Engineer: The binder covers a surface of the Clan AA aspartic protease from Salinibacter ruber made of an exposed strand edge, a hydrophobic patch and several arginines.

The target sequence is MTIRHVTASGHVQIQIVVEDSNEGTHDVQALLDTGFNGALALPAQRIAALGLKRRGQVTAVLASGEERNVPTYRATVRVGRTRHSAVVAEAGESLVGMRLLWGFDLGIQCIDGGKVDLDRLS

The starting minibinder, 67 residues long, is DEELEELLSVFRAIAQQFASSGGPKEVKVRILRPRNVDTEKIEKAFKEIAKEYGIDSITVEFLDEKQ

This is the structural model for those sequences.
Amino acid sequence: MTIRHVTASGHVQIQIVVEDSNEGTHDVQALLDTGFNGALALPAQRIAALGLKRRGQVTAVLASGEERNVPTYRATVRVGRTRHSAVVAEAGESLVGMRLLWGFDLGIQCIDGGKVDLDRLS
Amino acid sequence: DEELEELLSVFRAIAQQFASSGGPKEVKVRILRPRNVDTEKIEKAFKEIAKEYGIDSITVEFLDEKQ
Repeated sequence: MTIRHVTASGHVQIQIVVEDSNEGTHDVQALLDTGFNGALALPAQRIAALGLKRRGQVTAVLASGEERNVPTYRATVRVGRTRHSAVVAEAGESLVGMRLLWGFDLGIQCIDGGKVDLDRLS
Repeated sequence: DEELEELLSVFRAIAQQFASSGGPKEVKVRILRPRNVDTEKIEKAFKEIAKEYGIDSITVEFLDEKQ
């Protein structure tokens, strides 16, 4: 069964495959977020469990003076049969963004339990 | 360069996340030195994105393996 659907709370849930640094493969559940321009965000505990290698860090100082740090990691991600080399941002939730959706026709039946289709564009 | 485009997409995503807070004023990027991309080209690309998001200052620091 396809692991893509609309939840009762109105989120789009999607399953992707993430390859760890040791050539293992893992099914990862994430929220599809078309407002997220990156590829993938994952919580720190998930990143550690997958053994993803550190890629870098973005540190920003906001106008308020607040300092924010976003560690980043590298992973290979599969959507369908397409593999992507992707940078993973550490965040409080697992998100799939537009970087990974690029090249797909996305169909969403916006209802509880609604169907979510990803079809490659030619 | 695929590696450069990947790095830029992450920076854009991070810059976008901060834009709703009035935007970042200063940003420091620390990344592992890419083996196949000219670092000047990377720095130029990051600076262009910084201008797009109204970031006043951006610093790119390249880390070497085993640091």

How do they fit together?

Analyst: The binder's first strand pairs with the target's backbone from R55 to V61, while its first helix lies across target V58, L62, V70 and V87. All structures and outcomes here are computed, with no experiment behind them. Each round modifies the parent, the best design so far.

Engineer: What does F18L do in the binder's helix?

Analyst: It scores level with the parent, which stays. The phenylalanine touches target A60, L62 and R68, whereas the smaller leucine reaches only R68. The contacts don't explain why this is tolerated.

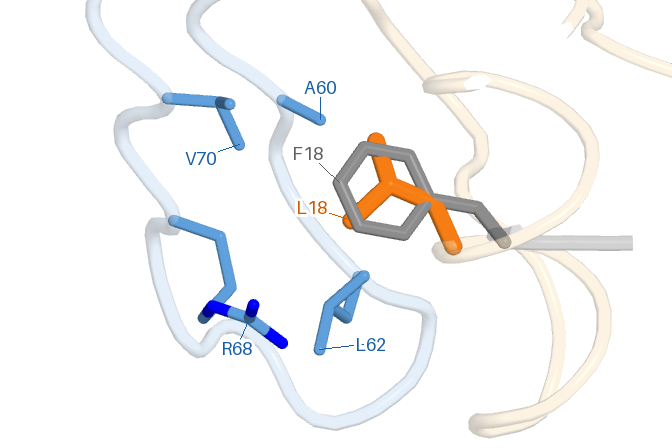
F18L, with the old side chain gray, the new one orange, and target A60, L62, R68 and V70 blue. Only one of the repeated predictions is pictured each time, with dashes for its possible hydrogen bonds; only those that persist from model to model count as bonds in the text.

Engineer: And R30S, in the strand?

Analyst: It is expected to enhance affinity and is carried forward. Both residues make the same backbone hydrogen bond with target Q57. Shedding a positive charge near an arginine-rich surface may be the benefit.

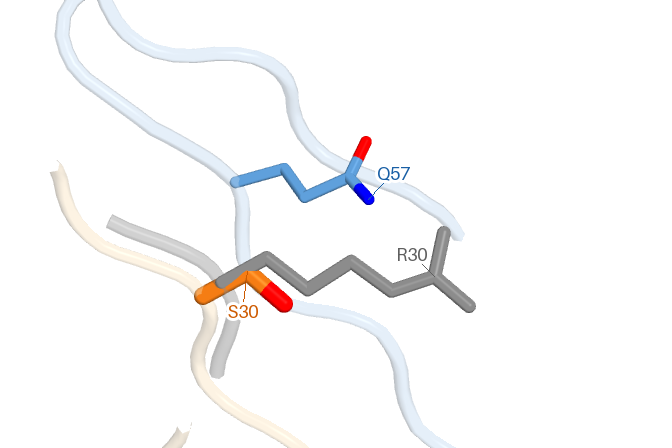
R30S beside target Q57.

Engineer: How about E6W+E26M?

Analyst: It scores far below the parent and is dropped. In the parent, helix residue E6 forms a salt bridge with target R99 and hydrogen-bonds to the target backbone at V87, while strand residue E26 pairs with target V61. The variant cannot be placed reliably, so its contacts are unknown, and neither substitution can be singled out.

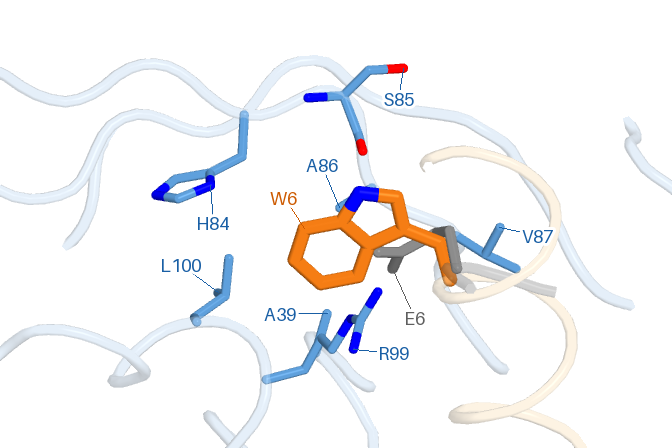
E6W among target H84, S85, A86, V87 and R99.

Engineer: What happens with K25R, in the strand?

Analyst: Predicted affinity is about unchanged, so K25 stays. Arginine preserves the charge, the backbone bond to target V61 and the contact with target A63.

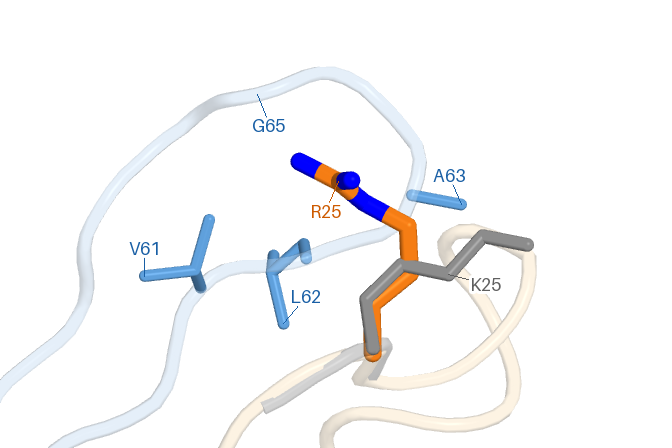
K25R near target V61, L62 and A63.

Engineer: And S21L+P34E?

Analyst: The pair is superior by the score and becomes the parent. In the helix, leucine rests against target L62, which serine only grazed. In the loop, glutamate forms a salt bridge with target R74, where proline offered little contact, and binder E3 also bridges to that arginine. Both added hydrophobic contact and complementary charge could help, but this round cannot separate them.

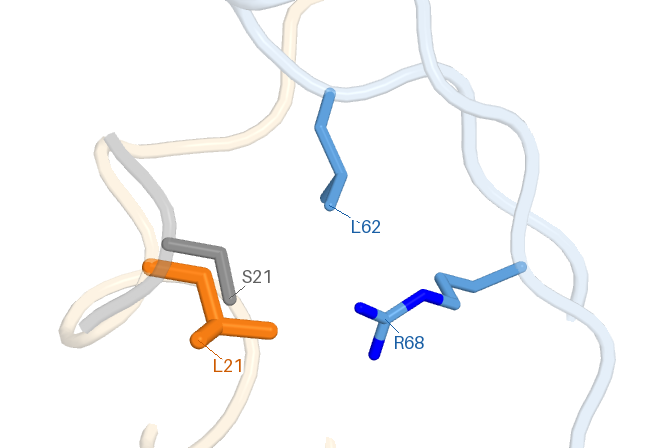
S21L with target L62 and R68.

Engineer: What does E3L+E34K give?

Analyst: It is expected to reduce affinity sharply and is discarded. Both glutamates lose their salt bridges to target R74. The helix's new leucine touches target R55, while the lysine puts positive charge beside R74. Spoiled charge pairing is a likely cause, with each substitution's share unknown.

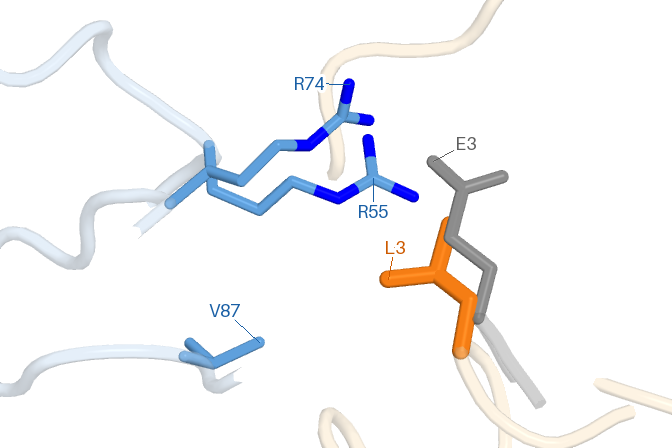
E3L near target R55, R74 and V87.

Engineer: How does V10H fare in the helix?

Analyst: It scores below the parent, so valine stays. Valine nestles among target T72, V87 and A89. Histidine keeps those contacts and adds a hydrogen bond to T72, but a larger, polar ring probably suits this mostly nonpolar site less well.

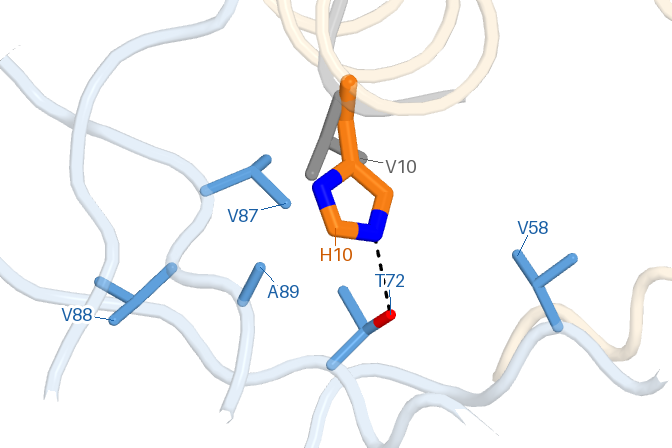
V10H among target T72, V87 and A89.

Engineer: And E6H+V29N?

Analyst: That pair is far inferior by the score and is set aside. Histidine still touches target R99 but lacks glutamate's salt bridge. In the strand, asparagine largely gives up valine's contact with target V58. Lost charge, added polarity or both may be responsible.

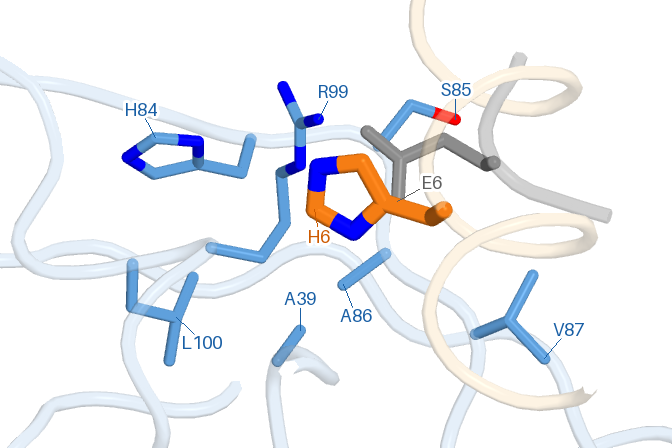
E6H with target H84, A86, V87 and R99.

Engineer: What about K28R, in the strand?

Analyst: It scores about the same, leaving the parent in place. Either residue bonds to target T59 through the backbone, an interaction that needs no particular side chain.

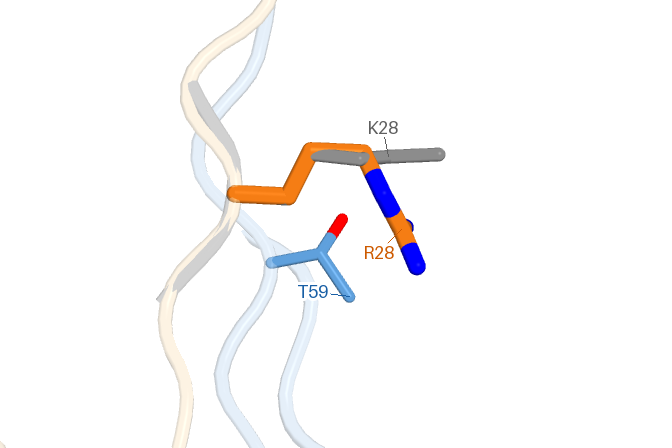
K28R beside target T59.

Engineer: And V29A?

Analyst: No real change in affinity is expected, and V29 stays. Alanine scarcely reaches target V58, which valine contacts, though binder F18 now touches it. Losing that valine contact therefore seems insufficient to explain the E6H+V29N result.

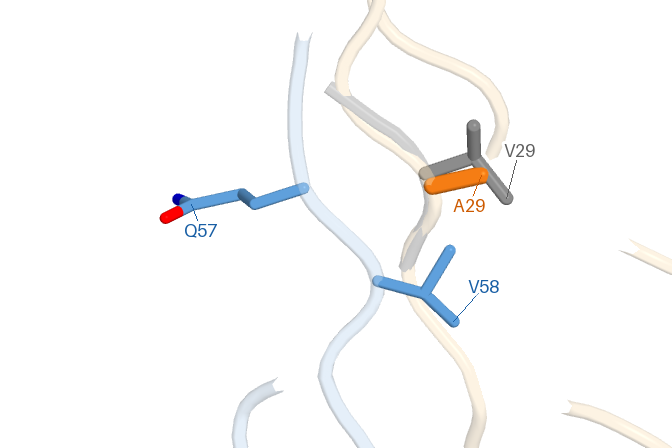
V29A near target Q57 and V58.

Engineer: What comes of Q16I+F18R, both in the helix?

Analyst: It scores far below the parent and is rejected. Isoleucine loses glutamine's hydrogen bond to target N37. Arginine keeps the contact with target L62, but gives up the ring's packing against target A60, R68 and V70 and brings like charge near R68. A cation plausibly fits poorly there, although its effect isn't isolated.

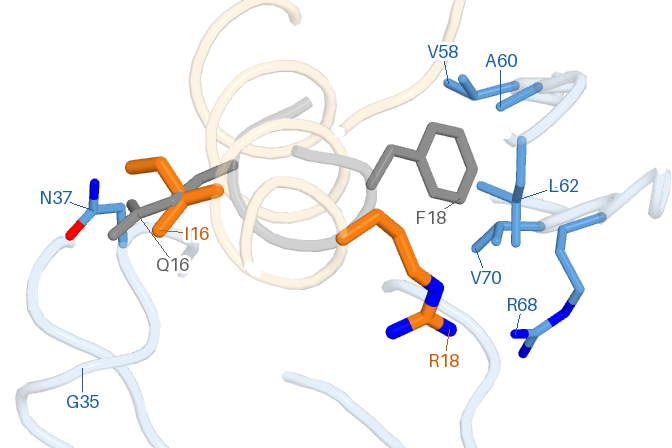
Q16I+F18R with target N37, A60, L62, R68 and V70.

Engineer: How about S9A+K28R?

Analyst: This is expected to enhance affinity, and both substitutions are kept. In the helix, alanine touches target R99 as serine did, and position 28 retains its backbone bond to target T59. K28R alone was neutral, which points to S9A, by itself or in combination. The contacts show no clear cause, though alanine's preference for helices may contribute.

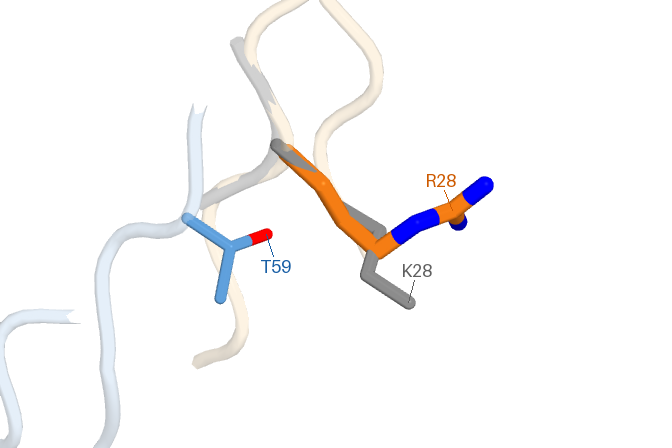
K28R next to target T59.

Engineer: And I31L, in the strand?

Analyst: It scores above the parent and replaces it. Both side chains only brush target R55 and G56. Elsewhere, binder E3 gains packing against target R55, and binder E6 and L7 against target V87, while binder V29 loses target V58. Leucine may act indirectly by changing how the helix sits.

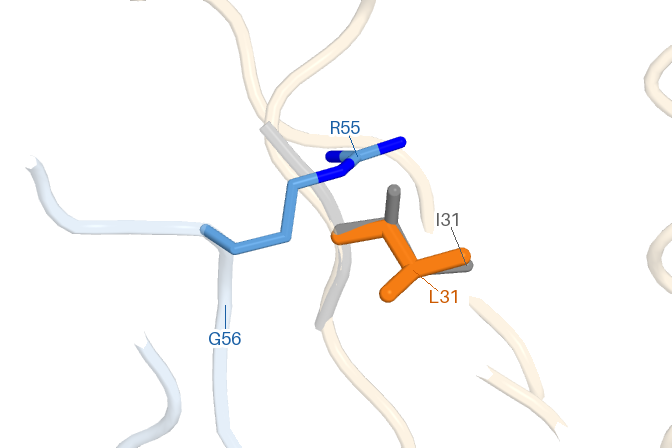
I31L near target R55 and G56.

Engineer: What does the neighboring L32E do?

Analyst: It is inferior by the score, so leucine remains. Glutamate keeps the hydrogen bonds and packing with target R55 but loses leucine's contact with target R54, and binder E34 loses a salt bridge to R55. Even beside arginines, this position seems better served by nonpolar packing than by another acid.

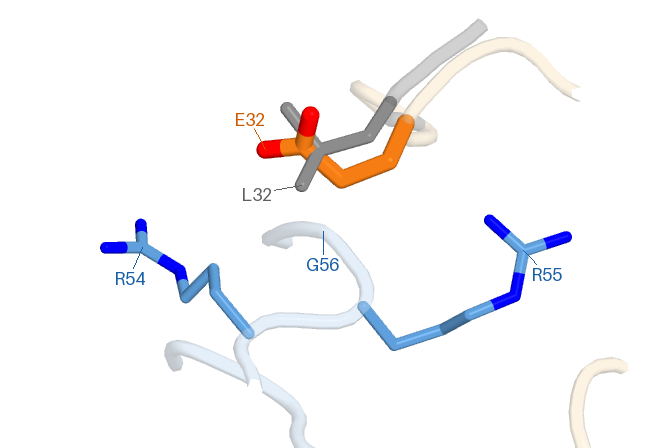
L32E with target R54, R55 and G56.

Engineer: And V27I, in the same strand?

Analyst: It is expected to reduce affinity and is not kept. Isoleucine reaches target A60, which valine hardly meets, but binder V10 loses target T72 and binder A13 loses target N37. The extra bulk may nudge the helix out of place.

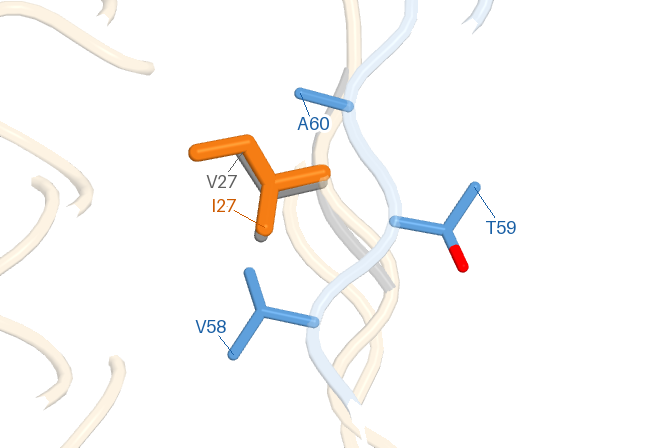
V27I beside target V58, T59 and A60.

Engineer: What about E5L+Q16K, in the helix?

Analyst: It roughly ties with the parent, which stands. Position 5 has little contact with target R99 either way. Lysine loses glutamine's hydrogen bond to target N37, suggesting that bond is dispensable.

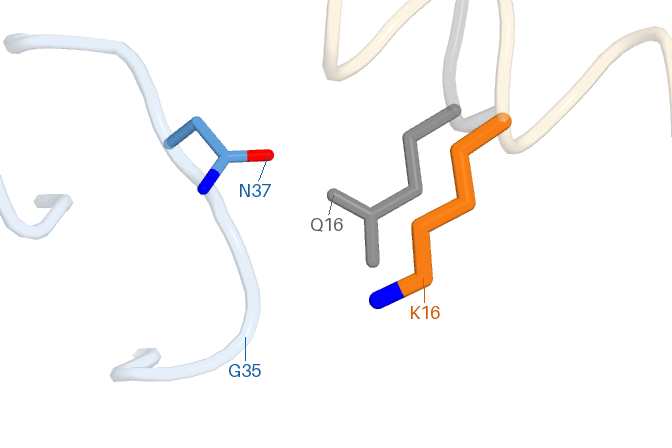
Q16K near target G35 and N37.

Engineer: Which design is best overall?

Analyst: The one carrying S9A+S21L+K28R+R30S+I31L+P34E, which scores far above the start and has a confidently predicted interface.

Its sequence is DEELEELLAVFRAIAQQFASLGGPKEVRVSLLRERNVDTEKIEKAFKEIAKEYGIDSITVEFLDEKQ

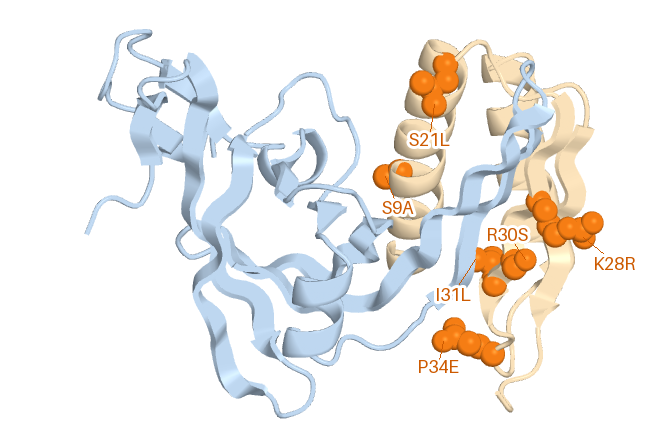
The final complex, with the target pale blue, the binder pale orange and side chains that differ from the start as orange spheres.

Engineer: So what does this target want from a binder?

Analyst: The predictions favor a strand whose backbone, at binder positions 25, 26, 28, 30 and 32, pairs with the target's edge from R55 to V61. Lysine or arginine serves at 25 and 28, while serine is preferred to arginine at 30, and leucine is favored at 31 and 32.

Alongside it, they favor a helix with a nonpolar face: binder V10 against target T72, V87 and A89, and binder I14, F18 and L21 over the patch around target V58, L62 and V70. Leucine is tolerated at binder position 18, and alanine appears useful at 9. Acids complete the modelled interface, with binder E3 and E34 meeting target R55 and R74, and binder E6 meeting target R99.

The predictions disfavor histidine at binder position 10, extra bulk at 27 and an acid at 32. They also argue against removing the bridging glutamates or putting positive charge beside target R68 or R74, though that evidence comes only from paired substitutions.